# Editing an antibody Fv against a Cellulomonas carbonis protein

The target was the metal ABC transporter substrate-binding protein from Cellulomonas carbonis.

Target sequence: MAVDPVTGVLHLTGELDAESGPTLLSDLVRHAVEARDVVVDASGLTFVDHTAVQALLHARRAAEAAGGGLVVVGASDVLTWLAHECGAGDLLGTE

Starting Fv, with the heavy and light chains each numbered sequentially: VH: EVQLVESGGGLVQPGGSLRLSCATSGYTFSSYIIHWMRQAPGKGLEWVAGISTRSGRTSHNQRFMDRFTISVDKSTSTAYMQMNSLRAEDTAVYYCARQVVLVVDEPVVTTDVWGQGTLVTVSS VL: DIQMTQSPSSLSASVGDRVTITCRASQDIFNVLNWYQQKPGKAPKLLIYYTSNLQSGVPSRFSGSGSGTDYTLTISSLQPEDFATYYCQQDFSDPFTFGQGTKVEIK

Predicted complex (target, then binder):
């Protein structure tokens, strides 16, 4: 996970799953609370599962509880399908 | 002092409707999440739905999604839950609660203050 | 849905006893686990959030621990005001779910 220091966009790379989830969740929540209005670029993710959606939704709720929001851009077809299966299509930059 | 006060409960026949209110005070309403929980008599707790007070974005327990909808009115610092097609098994005390971020060592999401609840009774 | 299973469902204890309540999640919840106390006719009261953080105003005899799927609430020296029902709750993923509760009674 890397934060673009100019735009504040959070760039995710590699695999996001149950094995990588705990560390990434902690980092996502910290950044979401600090930045408040967070854009997460998922285009660098090579593998995702249901835990990835759960972690992203939790981070969005943290951003909202801090008065902000979170949206995911650059989602793969797999992540898009998983988000919709979880009833979380609005995570994907609706509008 | 942070307060949440539920109202709008009462006796209703099966198939009826009620609108519950959650009046909030003592904090900035537009910066948090409000959740609704319920507890049937002698039973455990169950999450019903949540709403972001800033954006109005909602989340729902799928078992209630078609029958219960939630909203906020920022001008009166009040959240609402519209309950339709009520059934006997919906008889419960309904609570609202706020969800915030607390920072001690790390920021974490926490549901820290609950209202005292409002009783909904659904019976013939 | 993530199922939360508490153990025991009830227990009897004396003032001064050490009480331990466990909570097991059906999947990893990444320490996003809360504990609530509820007395008859009252709303639940937050005791512990994120596994081990003590809510403001809660006595230090309450503590929480755990990780992964297994979590524990401990009351180090039970007091008369601690007789209540205790619930764990995962706050990681929708639908947020509660354990069935543990009733702590006077012996």
């Amino acid at each position: 996970m890397a934060v673009d220091p100019v735009t504040g966009v959070l760039h995710l790379t590699g695999e996001l799953d149950a094995e990588s989830g705990p560390t990434l969740l902690s980092d996502l929540v910290r950044h979401a609370v600090e930045a408040r209005d967070v854009v997460v670029d998922a285009s660098g993710l090579t593998f995702v599962d249901h835990t990835a959606v759960q972690a992203l939704l939790h981070a969005r709720r943290a951003a909202e509880a801090a008065g902000g929001g979170l949206v995911v851009v650059g989602a793969s077809d797999v992540l898009t399908w998983l988000a919709h299966e979880c009833g979380a299509g609005d995570l994907l930059g609706t509008e | 002092e942070v307060q949440l006060v539920e109202s709008g409960g009462g006796l209703v026949q099966p198939g009826g409707s009620l609108r519950l209110s959650c009046a909030t005070s003592g904090y900035t309403f537009s910066s948090y999440i409000i959740h609704w929980m319920r507890q049937a008599p002698g039973k455990g707790l169950e999450w019903v739905a949540g709403i972001s007070t800033r954006s109005g974005r909602t989340s729902h327990n799928q078992r209630f999604m078609d029958r219960f909808t939630i909203s906020v009115d920022k001008s009166t610092s009040t959240a609402y839950m519209q309950m339709n097609s009520l059934r006997a098994e919906d008889t419960a005390v309904y609570y609202c609660a706020r969800q915030v971020v607390l920072v001690v060592d790390e920021p974490v999401v926490t549901t820290d203050v609950w209202g005292q609840g409002t009783l909904v009774t659904v019976s013939s | 849905d993530i199922q939360m299973t508490q153990s025991p469902s009830s227990l009897s204890a004396s003032v001064g006893d050490r009480v331990t309540i466990t909570c097991r999640a059906s999947q990893d919840i990444f320490n996003v686990l809360n504990w609530y106390q509820q007395k008859p006719g009252k709303a639940p009261k937050l005791l512990i959030y994120y596994t081990s953080n003590l809510q403001s105003g809660v006595p230090s005899r309450f503590s929480g621990s755990g990780s992964g799927t297994d979590y524990t609430l401990t009351i180090s020296s039970l007091q008369p005001e601690d007789f209540a029902t205790y619930y764990c709750q995962q706050d990681f993923s929708d639908p947020f779910t509660f354990g069935q509760g543990t009733k702590v009674e006077i012996k």

Every structure and effect on binding reported here came from computation, not experiment.

## Round 1

The edits were S to N at heavy position 31 and F to I at light position 92. Heavy S31 had only grazed target residues E64 to G67, while light F92 had rested against target L25 and Q54, its backbone hydrogen-bonded to H58.

After these edits, the binder was predicted to hold the target more loosely than the starting Fv, which remained the working design. Heavy N31 made a backbone hydrogen bond with target G67. Light I92 touched target H58 but left L25 and Q54, and light Q27 and S93 also lost Q54. Removing the ring probably loosened this patch, though neither edit was tested alone.

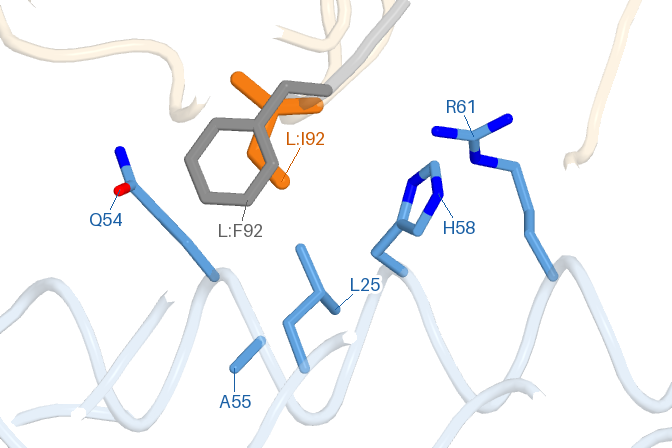
F to I at light position 92, with the old side chain gray, the new one orange, and target L25, Q54 and H58 blue. These views use one predicted model apiece and draw its polar contacts as dashes; the text counts only contacts that most of the models share.

## Round 2

The edit was V to L at heavy position 101, in CDR-H3. The valine had sat against target V33, A62 and A65.

Set against the working design, the variant bound more weakly in the model and was dropped. Leucine kept target V33 and A65 but traded A62 for A66. This patch of small nonpolar residues seemed to suit the shorter side chain.

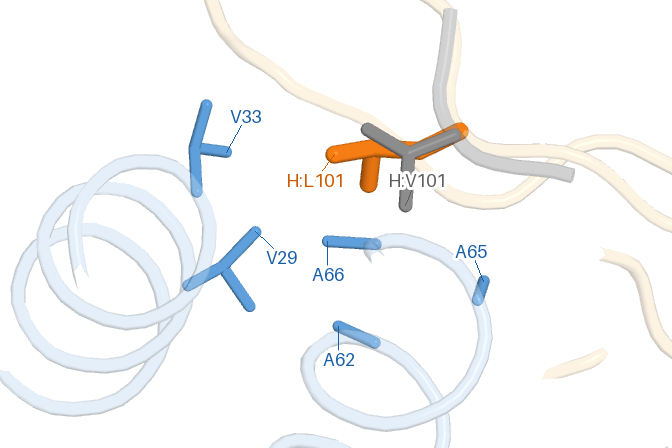
V to L at heavy position 101, beside target V33, A62, A65 and A66.

## Round 3

The heavy chain received S to G at position 52 and V to D at position 109. The serine had touched target E64, and the valine target A62.

Taken as a pair, the edits were expected to weaken binding greatly, and neither was kept. The variant could not be placed reliably on the target. A charge beside nonpolar target A62 was a plausible cause, but glycine might also have loosened CDR-H2.

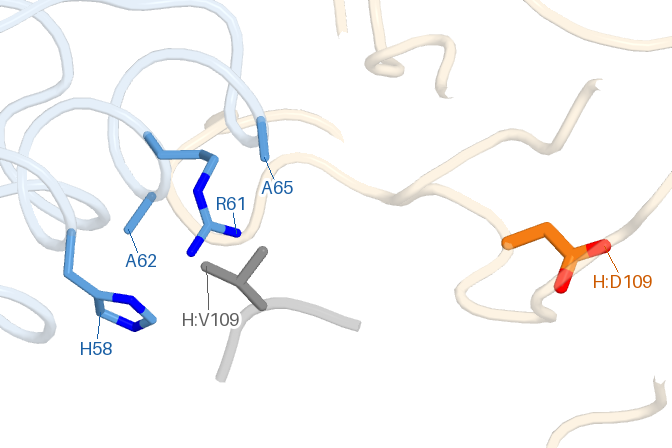
V to D at heavy position 109, overlaid on the earlier pose near target R61, A62 and A65.

## Round 4

The edit was F to W at light position 96, in CDR-L3. The phenylalanine had lain against target R61.

The predicted verdict was a severely impaired binder, so phenylalanine stayed. No trustworthy binding arrangement emerged. Tryptophan often pairs well with arginine, but its larger ring may not have fitted here.

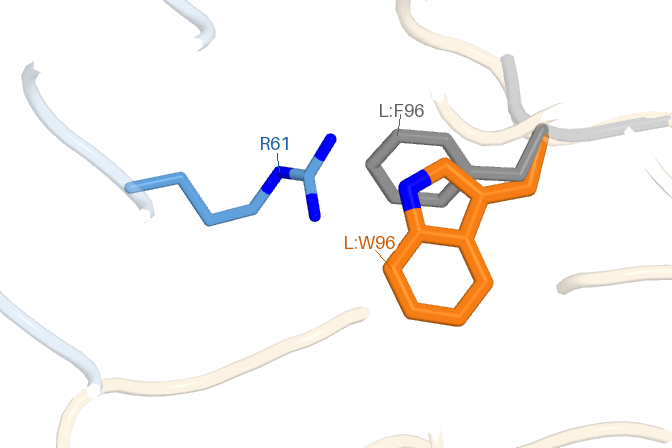
F to W at light position 96, overlaid on the earlier pose beside target R61.

## Round 5

This round combined V to P at heavy position 101 with F to W at light position 96. The valine had contacted target V33, A62 and A65, and the phenylalanine target R61.

After both edits, the binder's computed hold was far looser than the working design's, and they were discarded. Its placement was uncertain. Tryptophan had done similar harm alone, so the effect of proline could not be separated out.

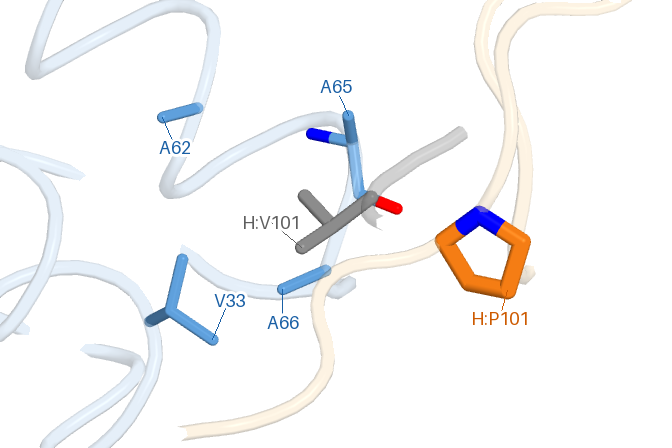
V to P at heavy position 101, overlaid on the earlier pose near target V33, A62 and A65.

## Round 6

The edit was S to L at heavy position 52, in CDR-H2, where serine had touched target E64.

Compared with the working design, the variant was predicted to bind more tightly, and it took over that role. Leucine still met target E64. Heavy S31 gained a hydrogen bond to that residue's backbone and heavy R57 settled against it, although heavy R54 lost its packing with target G67. Leucine probably filled the space along the glutamate's carbon chain better, steadying the nearby loops.

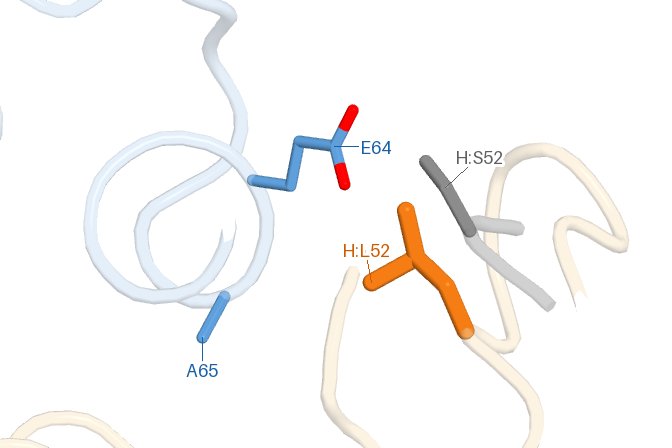
S to L at heavy position 52, beside target E64 and A65.

## Round 7

The edit was F to M at light position 30, in CDR-L1. The ring had covered target L16, G21, P22, L25, T51 and A55.

Taken alone, the edit was expected to leave binding about as tight as before, and it was not adopted. Methionine reached all of those residues except L16, and elsewhere heavy E106 lost a hydrogen bond to target S26. A long nonpolar side chain could apparently stand in for the ring.

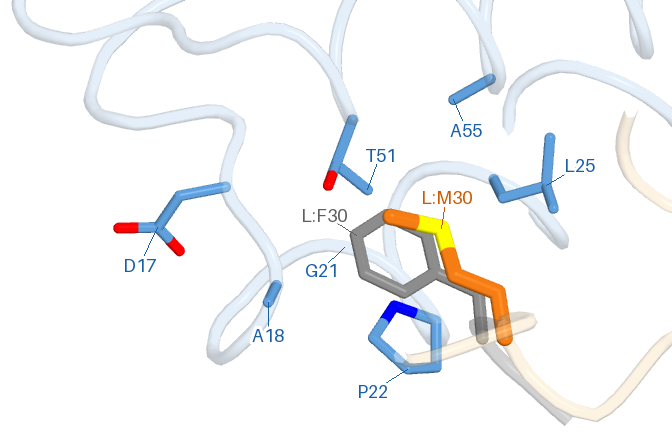
F to M at light position 30, among target G21, P22, L25, T51 and A55.

## Round 8

The heavy chain received L to E at position 102 and V to K at position 103. Neither CDR-H3 residue had been in steady contact with the target.

The computed verdict was an improved binder, and both edits entered the working design. Neither new residue made a lasting target contact, though heavy R54 again leaned on target G67. The contacts did not explain the gain or show which edit mattered. Charged residues may simply have suited an exposed stretch of loop.

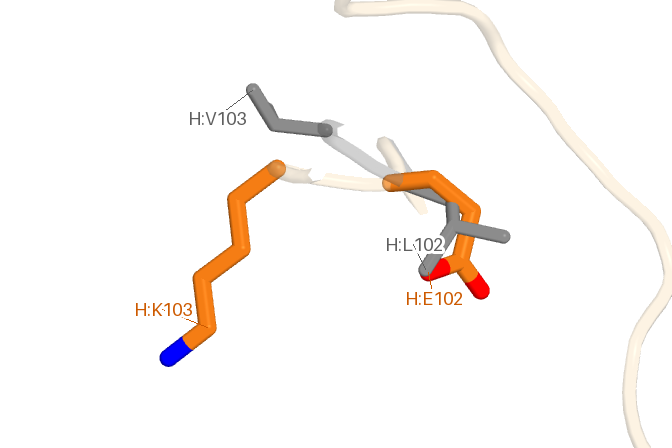
L to E at heavy position 102 and V to K at heavy position 103, with no target residue near enough to draw.

## Round 9

The edits were Q to E at heavy position 99 and F to L at light position 30. The glutamine had hydrogen-bonded to target R61, and the phenylalanine had spanned target L16, D17, G21, P22, L25 and A55.

After these edits, the modelled binder held on more loosely than the working design, and both were dropped. Heavy E99 formed a salt bridge with target R61. Light L30 picked up target T51 but missed L16, D17 and A55, and some heavy chain contacts with target E64 and A65 disappeared. Lost packing may have outweighed the salt bridge, but either edit could have been responsible.

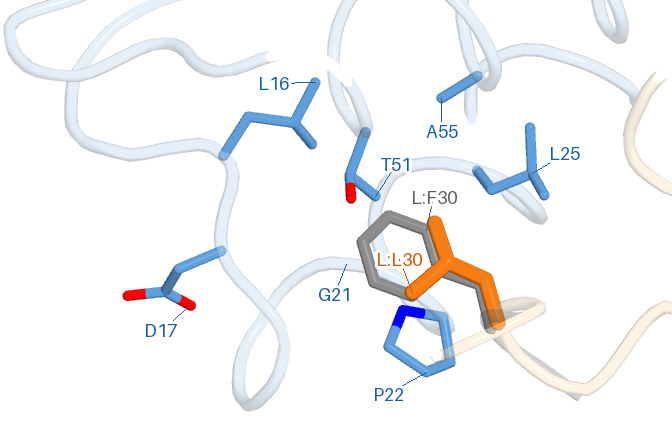
F to L at light position 30, near target L16, D17, P22, L25 and A55.

## Round 10

The edit was I to N at heavy position 33, in CDR-H1. The isoleucine had nestled against target R61 and A65.

Next to the working design, the variant was predicted to bind far more weakly and was set aside. It had no dependable position on the target. A polar amide probably could not replace the nonpolar packing against this helix.

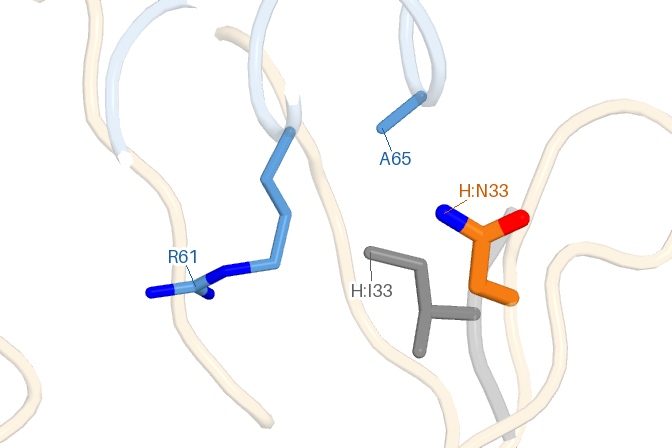
I to N at heavy position 33, overlaid on the earlier pose beside target R61 and A65.

## Round 11

The edit was P to E at heavy position 107, in CDR-H3. The proline had rested on target R30 and V33.

On its own, this edit was expected to tighten binding, and it joined the working design. The glutamate made no steady target contact. Instead, heavy K103 now lay against target R30, hydrogen-bonded to its backbone and formed a salt bridge with target E34. Heavy Q99 lost its bond to target R61, and heavy R54 and R57 lost some packing. Removing proline probably let the loop rearrange and bring the lysine into reach.

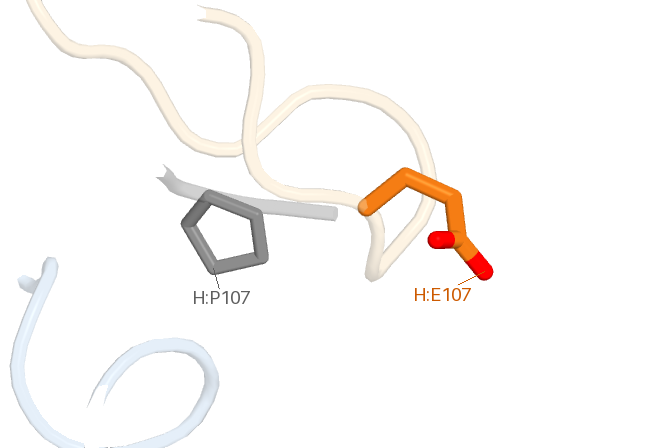
P to E at heavy position 107, with the old binder overlaid on the new pose and no target residue near enough to draw.

## Round 12

The edit was L to Y at heavy position 52, where leucine had lain along target E64.

The predicted verdict was a greatly impaired binder, and leucine was retained. The complex could not be modelled with confidence. A space that accepted leucine was probably too tight for a rigid aromatic ring.

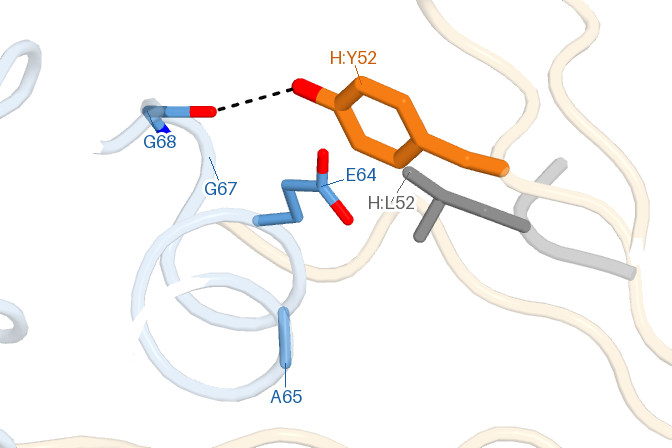
L to Y at heavy position 52, near target E64, A65, G67 and G68.

## Round 13

The edit was F to Q at light position 30. The ring had contacted target L16, D17, G21, P22, L25, T51 and A55.

After this edit, the binder was predicted to hold on far more loosely than the working design, which stood unchanged. Glutamine kept only target G21, P22 and T51. Hydrogen bonds from heavy K103 to target R30 and from light Q27 to target Q54 also vanished. Since the similarly sized methionine had been tolerated, polarity was the likely problem.

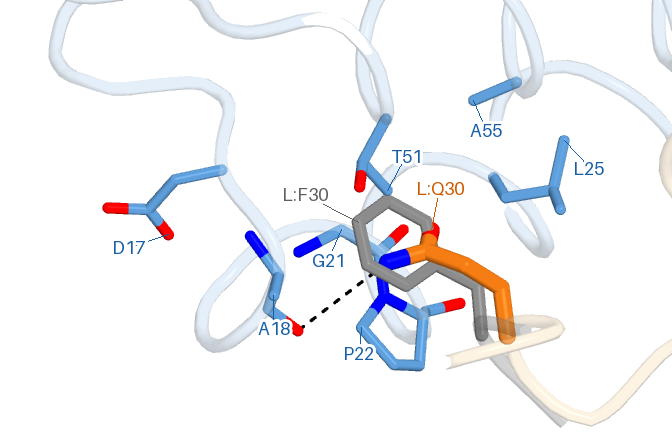
F to Q at light position 30, among target G21, P22, L25, T51 and A55.

## Round 14

The edit was S to M at heavy position 30, in CDR-H1. The serine had just brushed target G67.

Variant and working design bound about equally in the model, so serine stayed. Methionine found no steady partner, probably because it sat at the rim of the interface. Nearby heavy residues gained contacts with target A65 and G67, while heavy K103 lost target V33.

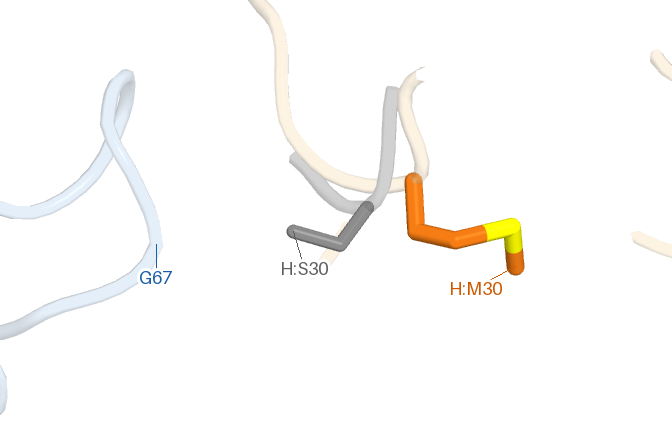
S to M at heavy position 30, near target G67.

## Round 15

The edits were L to S at heavy position 52 and F to W at light position 96. The leucine had touched target E64, and the phenylalanine target R61.

Taken together, they were expected to make binding much weaker than the working design's, and neither was kept. The binder shifted, and the new residues only skimmed those partners. Heavy S31 and K103 lost their hydrogen bonds to target E64 and R30, respectively. Rounds 4 and 6 suggested that both edits contributed.

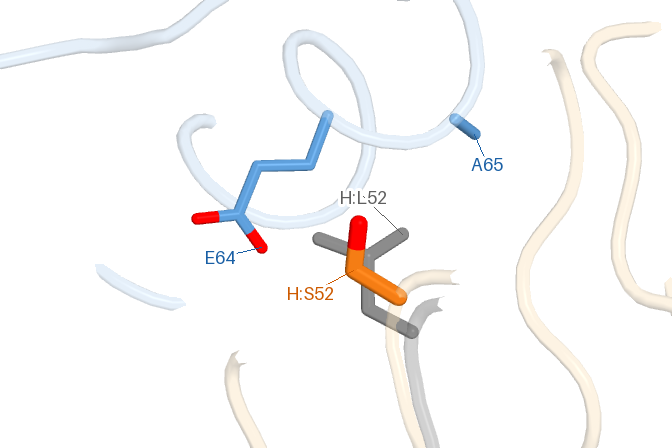
L to S at heavy position 52, beside target E64 and A65.

## What the target wants from a binder

The best design carried four heavy chain edits: S to L at position 52, L to E at 102, V to K at 103 and P to E at 107. Its interface was modelled confidently, and it was predicted to bind far more tightly than the starting Fv.

Final sequence: VH: EVQLVESGGGLVQPGGSLRLSCATSGYTFSSYIIHWMRQAPGKGLEWVAGILTRSGRTSHNQRFMDRFTISVDKSTSTAYMQMNSLRAEDTAVYYCARQVVEKVDEEVVTTDVWGQGTLVTVSS VL: DIQMTQSPSSLSASVGDRVTITCRASQDIFNVLNWYQQKPGKAPKLLIYYTSNLQSGVPSRFSGSGSGTDYTLTISSLQPEDFATYYCQQDFSDPFTFGQGTKVEIK

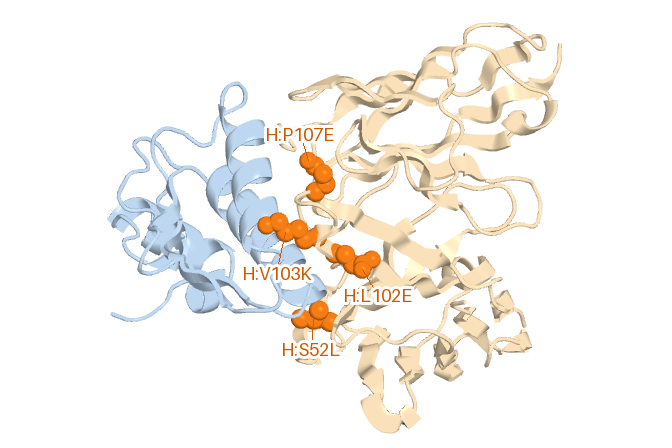
The whole final complex, with the target pale blue, the binder pale orange and side chains that differ from the start as orange spheres.

On the light chain, the predictions favored a large nonpolar residue, F or M, at position 30 against target P22, L25 and A55. They also favored F96 against target R61 and, less certainly, F92 against target L25 and Q54.

On the heavy chain, they favored closely fitting aliphatic residues: I33 on target R61 and A65, L52 on target E64, and V101 on target V33 and A65. Added charge suited CDR-H3 positions 102, 103 and 107, with heavy K103 reaching target R30 and E34 once glutamate had replaced heavy P107.

The predictions argued against polar replacements at light 30 and heavy 33, and possibly against charge at heavy 109. They also disfavored extra bulk at apparently snug sites, namely W at light 96, Y at heavy 52 and L at heavy 101.